# Design review: a nanobody against 7,8-dihydroneopterin aldolase

The starting design is a 115-residue nanobody (VHH) with no reliably predicted position on its target, 7,8-dihydroneopterin aldolase from Verrucomicrobiota.

Target sequence: MDKLILREMHFSARHGVLPAEAENDQPFSATVELELSTARAGASDRIEDAIDYRKVQGVVRDVIGGSRKHLIETLAEQIAGRLLAAFPEVHAVVVEVVKPRPPVDFQFAGVSVKIRREQGGAAR

Starting design: QLQLVESGGGLVQAGGSMRLSCAASRNVDLDYVGWHRQAPGKQRELVAKISDGRTDYADSVKGRFTISRDNTKNTVYLQMNSLKVEDTAVYYCAAIPVASGRPYWGQGTQVTVSS

The predicted pose of the binder on its target:
Amino acid sequence: MDKLILREMHFSARHGVLPAEAENDQPFSATVELELSTARAGASDRIEDAIDYRKVQGVVRDVIGGSRKHLIETLAEQIAGRLLAAFPEVHAVVVEVVKPRPPVDFQFAGVSVKIRREQGGAAR
Amino acid sequence: QLQLVESGGGLVQAGGSMRLSCAASRNVDLDYVGWHRQAPGKQRELVAKISDGRTDYADSVKGRFTISRDNTKNTVYLQMNSLKVEDTAVYYCAAIPVASGRPYWGQGTQVTVSS
């Protein structure tokens, strides 16, 4: 399946369960992959046949820049759900949200969640 | 399972008004509710949404359409004023429950604006 990928979008926000996270900005990044055929857009060279990745970035920005969430899992779920709602032609989305420097004492390269959610049909 | 049922569509003259309703089958907390539309031969587009306590509209409908909801009735409305022939489309309701995080769609209601 072809993919449209927005790589490592950077944000500053206050998501997290720790008191310091509520009071201070910290870096986040997000990567999204939209699974759909890109063949029509590639053949026609018309923006109307493609997903406008600026709208994709807008969805991600609205979630990460929105109300504070405790868990990066919640951010990822909301990004995925809203992308699937915004682009019904997309078969699935992969969302990775990264907290590269959480305010904890132990040393590592950060924490991330990566999820895949498929386009749904009728209510379940 | 969450089911969404749109109503209120039909035929209307240009310049007229119409209100669409989207009733949810269950009383669940919703993270996102929105109206989308699809005109013949075009991609489905977002018209209006409520998410994270904010309303947003497509540029083509700003000032003419209003999204609202009545939590006591589990119903979302789209008030459409100053309708144009270009607003002719099938209108779909979408909702994302907080518990599931995935979108549910209604079957759509036809809106036809005649000149």

All structures and changes in binding described here are computed, not measured. Each mutant is made from the current lead, the best design so far, and compared with it. Edits are always to the binder, and numbering runs sequentially along each chain, without an antibody scheme.

## 1. p.Asp52Asn

This edit removes a negative charge from CDR2, where Asp52 has no assignable partner. The short version for p.Asp52Asn: likely worse binding. The mutant also lacks a settled pose, so the charge may matter, but no contact shows why.

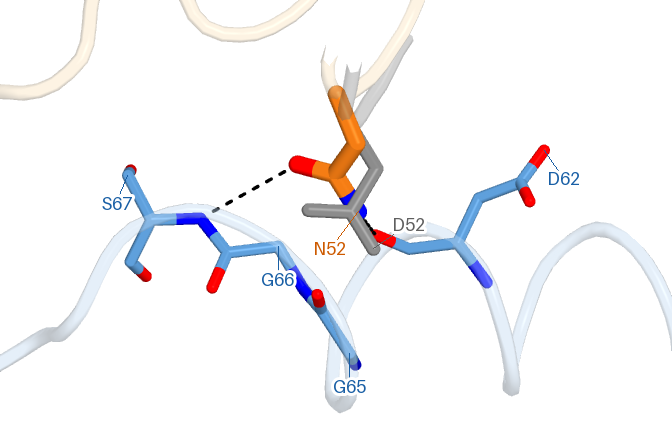
The p.Asp52Asn site, with the old side chain gray, the new one orange, and target Asp62, Gly65, Gly66 and Ser67 blue. Here and below, any dashes link polar atoms that lie close in one sampled model; the text follows the consensus of the predictions, so the two can differ.

## 2. p.Ile96Glu

In CDR3, hydrophobic Ile96, whose contacts are undefined, becomes an acid. The likely effect of p.Ile96Glu is that binding gets weaker. No dependable pose emerges, so a preference for a nonpolar residue here is only an inference.

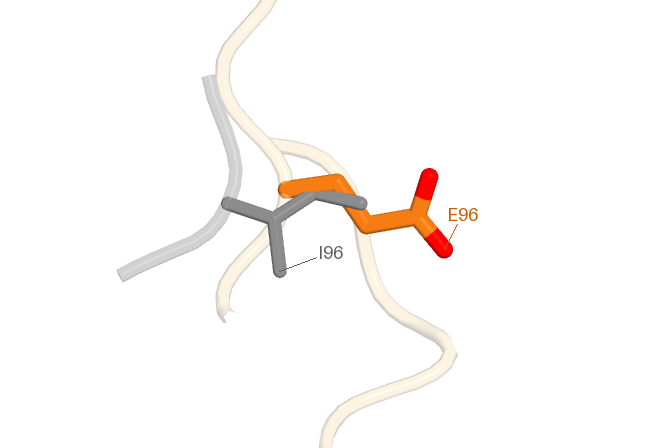
The p.Ile96Glu site, with no target residue near enough to draw.

## 3. p.Tyr32Leu

Tyr32 in CDR1, also without known partners, trades its ring for a branched aliphatic chain. It would seem that p.Tyr32Leu leaves predicted affinity lower. Placement stays uncertain, though the result may reflect a need for broad aromatic surface.

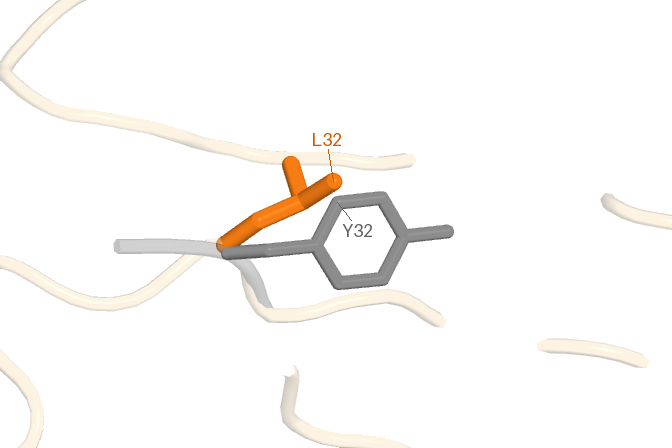
The p.Tyr32Leu site, with no target residue within drawing range.

## 4. p.Pro103Tyr

A large aromatic replaces CDR3 Pro103, which has no established contacts. In short, p.Pro103Tyr likely means worse binding. The pose is still unresolved; proline's constraint on the backbone may help shape the loop.

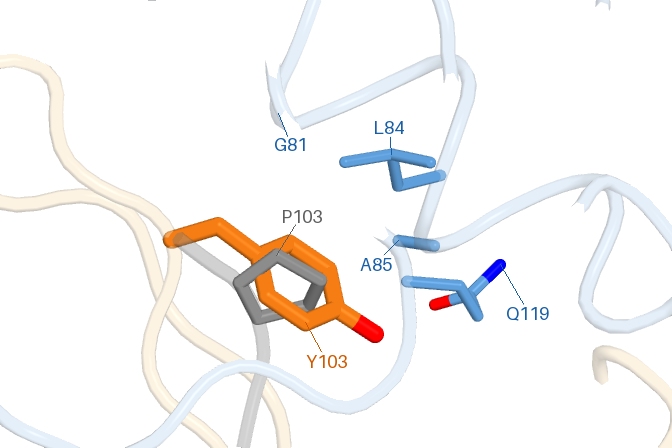
The p.Pro103Tyr site with target Gly81, Leu84, Ala85 and Gln119.

## 5. p.Gly101Phe

Gly101 in CDR3, with no side chain and no defined contact, receives a phenyl ring. The likely effect is that binding gets much stronger. The nanobody now takes a definite pose, with Phe101 against Thr74, Glu77 and Gln78 of a target helix. The ring probably anchors the loop by covering the nonpolar portions of those side chains. This mutant becomes the current lead.

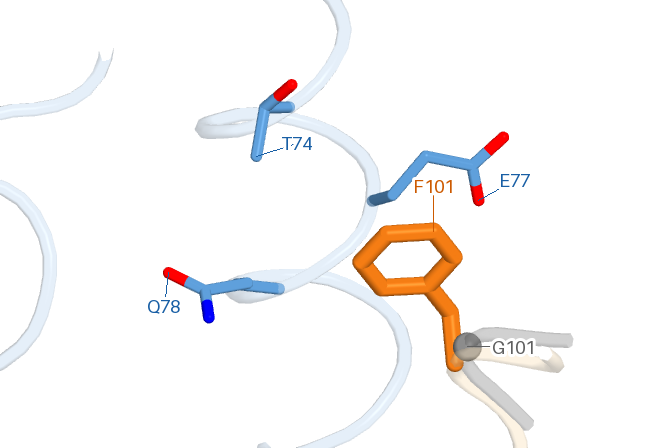
The p.Gly101Phe site with target Thr74, Glu77 and Gln78.

## 6. p.Phe101Asn

A small polar amide replaces the ring lying on target Thr74, Glu77 and Gln78. It would seem that p.Phe101Asn leaves predicted affinity far lower. The pose becomes uncertain again, suggesting that this position needs nonpolar bulk and that merely having a side chain is insufficient.

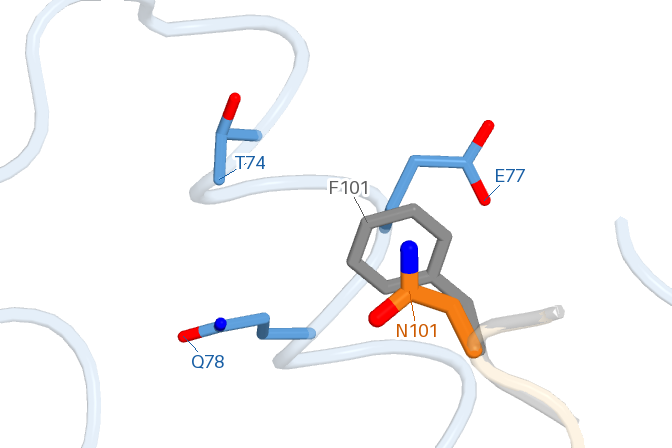
The p.Phe101Asn site with target Thr74, Glu77 and Gln78.

## 7. p.Tyr32Trp

Binder Tyr32, which rests on target Arg82 and Ala85 in the current lead, becomes a larger aromatic. The short version for p.Tyr32Trp: likely much better binding.

Trp32 keeps the same partners, while target Gln78 now packs with binder Asp31 instead of Phe101. The wider indole plausibly covers the arginine and alanine more fully, which fits leucine's poorer showing. The current lead now carries p.Tyr32Trp/p.Gly101Phe.

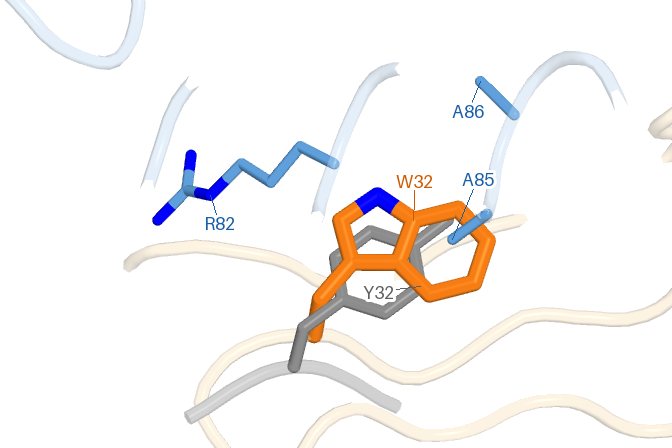
The p.Tyr32Trp site with target Arg82, Ala85 and Ala86.

## 8. p.Ser51Gly

Ser51 in CDR2 only grazes target Arg82, and this edit removes its side chain. The likely effect is that binding gets much weaker. No reliable pose remains. So faint a contact hardly explains the loss; glycine may instead make CDR2 too flexible.

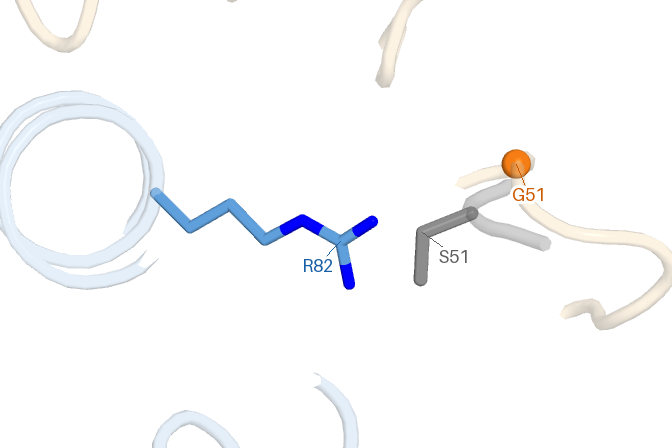
The p.Ser51Gly site with target Arg82.

## 9. p.Trp32Glu

An acid replaces the indole covering target Arg82 and Ala85. Predicted affinity appears to end up far lower, and the nanobody can no longer be placed with confidence. Although glutamate could pair with arginine, this position apparently needs aromatic surface more than complementary charge.

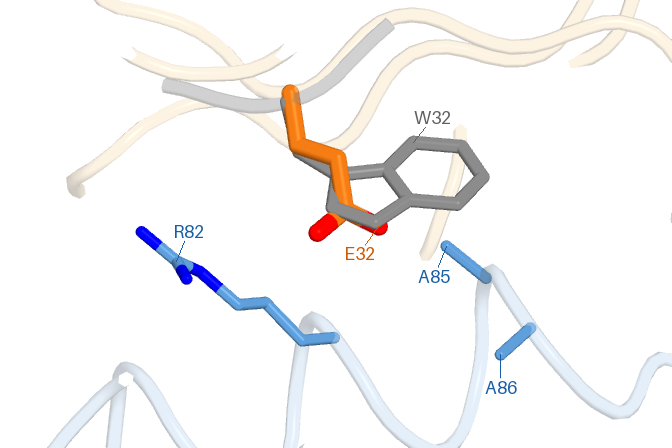
The p.Trp32Glu site with target Arg82, Ala85 and Ala86.

## 10. p.Phe101Glu

Binder Phe101, now against target Thr74 and Glu77, becomes glutamate. The short version: likely much worse binding. Glu101 touches target Glu77 and Gln78 but misses Thr74, and binder Asp31 stops packing against Gln78. Losing the ring while bringing two acids together probably accounts for the cost.

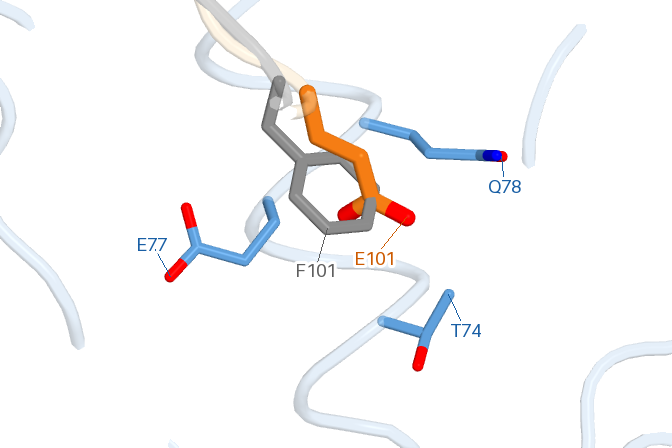
The p.Phe101Glu site with target Thr74, Glu77 and Gln78.

## 11. p.Lys49Glu

This edit reverses the charge of CDR2 Lys49, which just brushes target Asp62. The likely effect is that binding gets weaker. Glu49 finds no lasting partner, and target Gln78 packs with binder Phe101 in place of Asp31. Lysine may supply a loose attraction to the target's aspartate that glutamate turns into repulsion.

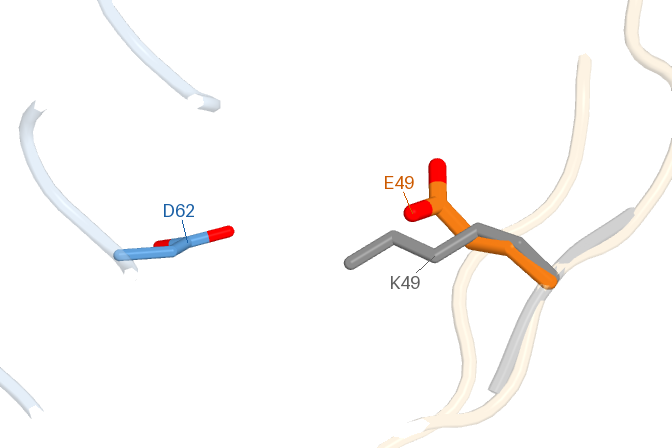
The p.Lys49Glu site with target Asp62.

## 12. p.Ser51Glu

Binder Ser51, at the edge of target Arg82, becomes a longer, acidic residue. It would seem that p.Ser51Glu leaves predicted affinity about where it was.

Glu51 lies against target Arg82 and forms a salt bridge with it, but also approaches target Asp62, while binder Asp31 loses its packing with target Gln78. Gains and costs plausibly cancel, and the edit is not carried forward.

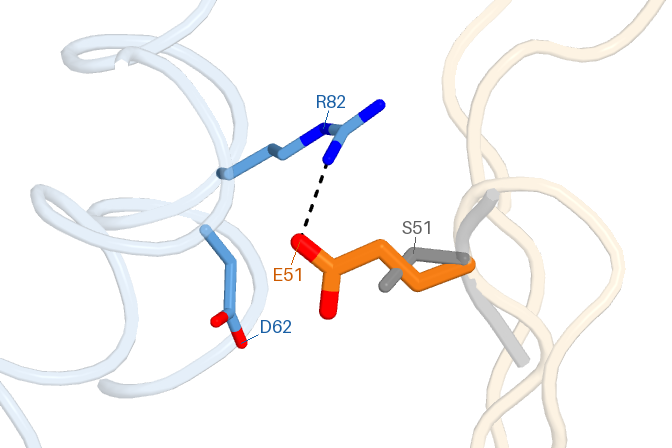
The p.Ser51Glu site with target Asp62 and Arg82.

## 13. p.Ser51Lys

The same serine, lightly touching target Arg82, now gives way to a positive side chain. The short version for p.Ser51Lys: likely much worse binding. The mutant has no settled pose. Since glutamate is tolerated, repulsion from the arginine is a likelier cause than length alone.

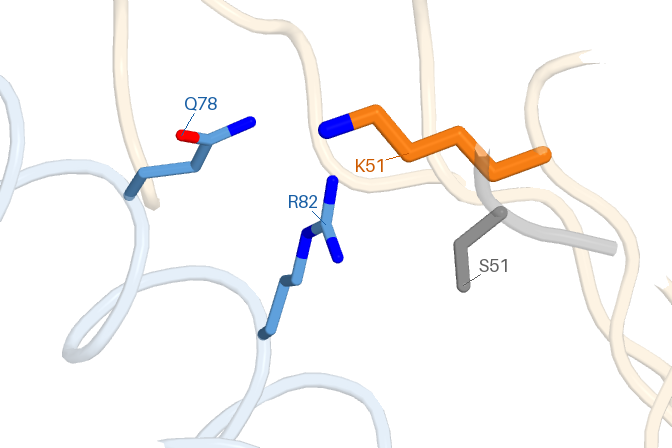
The p.Ser51Lys site with target Gln78 and Arg82.

## 14. p.Ile96Gln

Binder Ile96 sits on target Gly81, Arg82 and Ala85, and this edit makes it polar. The likely effect is that binding gets much weaker. The pose loses definition. The target's glycine and alanine offer a shallow nonpolar patch that probably suits a hydrocarbon, consistent with the earlier glutamate result here.

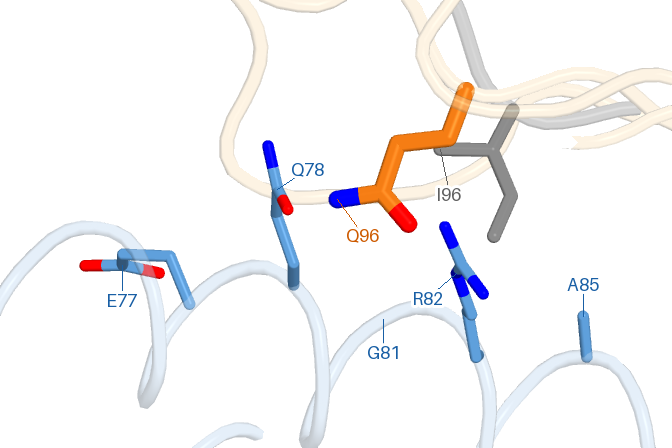
The p.Ile96Gln site with target Glu77, Gln78, Gly81, Arg82 and Ala85.

## 15. p.Asp52Arg

Binder Asp52 forms a salt bridge with target Arg82, and this edit reverses its charge. It would seem that p.Asp52Arg leaves predicted affinity lower.

Arg52 sits near target Arg82, presumably replacing attraction with repulsion. Binder Ser51 gains a hydrogen bond to that arginine, which may soften the loss. Target Gln78 shifts its packing from binder Asp31 to Phe101, and binder Trp105 leaves target Ala85.

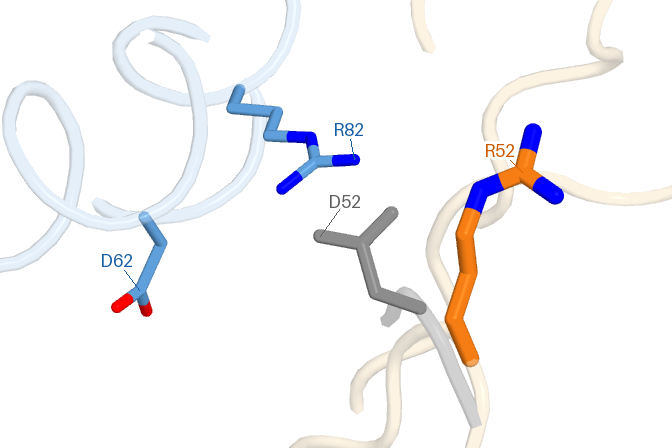
The p.Asp52Arg site with target Asp62 and Arg82.

## 16. p.Asp31Met

Methionine replaces CDR1 Asp31, which packs and hydrogen-bonds with target Gln78 and forms a salt bridge with target Arg82. In short, binding is likely much worse.

Met31 makes no consistent contact. Binder Asp52 also loses its bridge to Arg82, and binder Trp105 parts from target Ala85. The aspartate's polar bonds may therefore help align the wider interface.

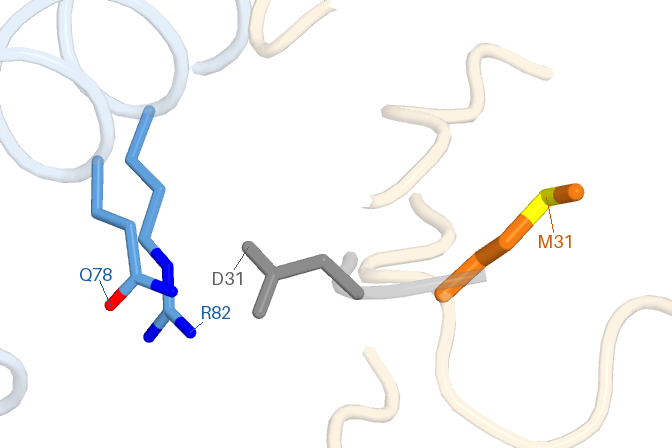
The p.Asp31Met site with target Gln78 and Arg82.

## 17. p.Asp52Thr

Neutral, branched threonine replaces the CDR2 aspartate paired with target Arg82. The likely effect of p.Asp52Thr is that binding gets much weaker. No dependable pose survives, probably because a hydroxyl cannot stand in for the charge pair.

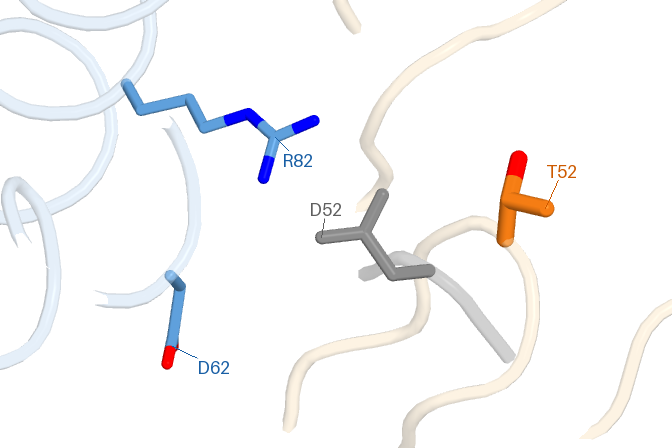
The p.Asp52Thr site with target Asp62 and Arg82.

## 18. p.Asp52Tyr

The same acidic partner of target Arg82 becomes an aromatic. Predicted affinity would seem to be far lower, and placement is again uncertain. Every replacement tried at binder position 52 removes the negative charge and fares worse, though the contacts do not fully explain why arginine costs less than threonine or tyrosine.

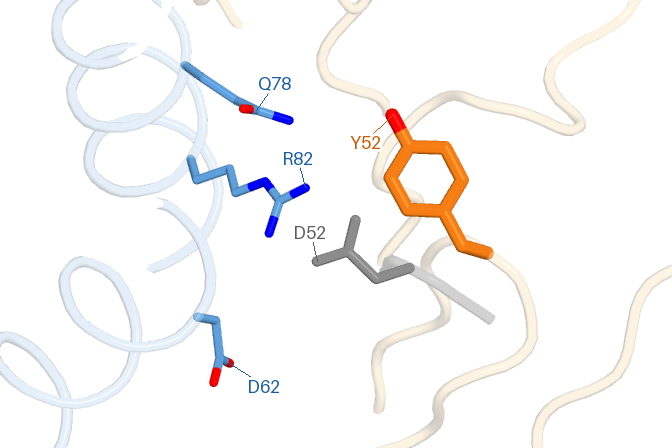
The p.Asp52Tyr site with target Asp62, Gln78 and Arg82.

## 19. p.Pro103Phe

Binder Pro103, nestled against target Leu84 and Ala85, becomes phenylalanine. The short version for p.Pro103Phe: likely worse binding.

Phe103 keeps both partners, but binder Ile96 and Trp105 lose target Ala85, binder Arg44 loses its hydrogen bond to the backbone of target Ala123, and binder Asp52 nears target Asp62. A bulky ring in place of proline seems to displace its neighbors, in keeping with the tyrosine result.

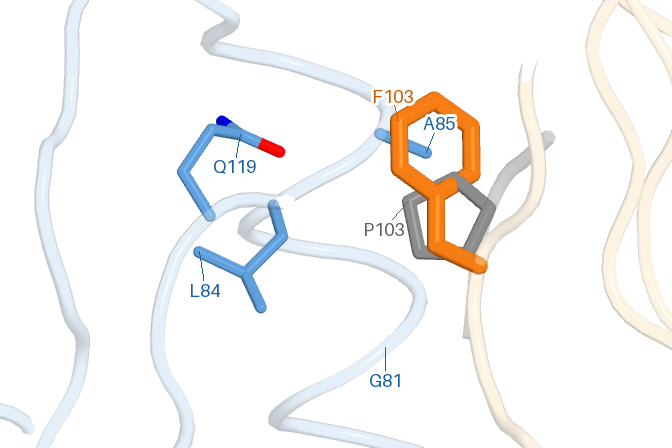
The p.Pro103Phe site with target Gly81, Leu84, Ala85 and Gln119.

## The best design and what the target wants

The best design overall is mutant 7, p.Tyr32Trp/p.Gly101Phe. It has a confidently modelled interface and is predicted to bind far better than the start.

Final sequence: QLQLVESGGGLVQAGGSMRLSCAASRNVDLDWVGWHRQAPGKQRELVAKISDGRTDYADSVKGRFTISRDNTKNTVYLQMNSLKVEDTAVYYCAAIPVASFRPYWGQGTQVTVSS

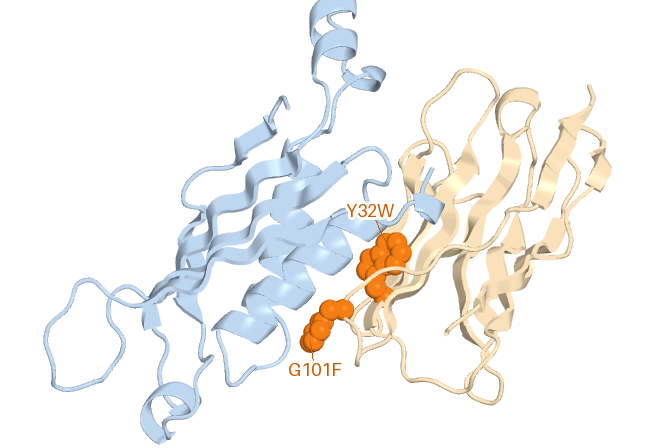
The whole final complex, with the target pale blue, the binder pale orange, and binder Trp32 and Phe101 as orange spheres.

The predictions favor a binder that covers the target's helical face from Thr74 to Ala86 with nonpolar side chains. That means phenylalanine at binder position 101 against target Thr74 and Glu77, tryptophan at 32 over target Arg82 and Ala85, isoleucine at 96 by target Gly81, and compact proline at 103 by target Leu84.

They also favor aspartates at binder positions 31 and 52, both paired with target Arg82. A further acid at 51 brings no net gain over serine, and lysine is preferred to glutamate at 49, perhaps in both cases because target Asp62 is near. Binder framework residues His36, Arg44, Leu46 and Trp105 extend the modelled interface across target Ala85, Ala86, Pro88, Ala122 and Ala123, although no mutant tests them.

On the binder, the predictions argue against polar replacements for the hydrophobic side chains at 32, 96 and 101, loss of either aspartate, glycine or lysine at 51, and aromatic bulk at 103.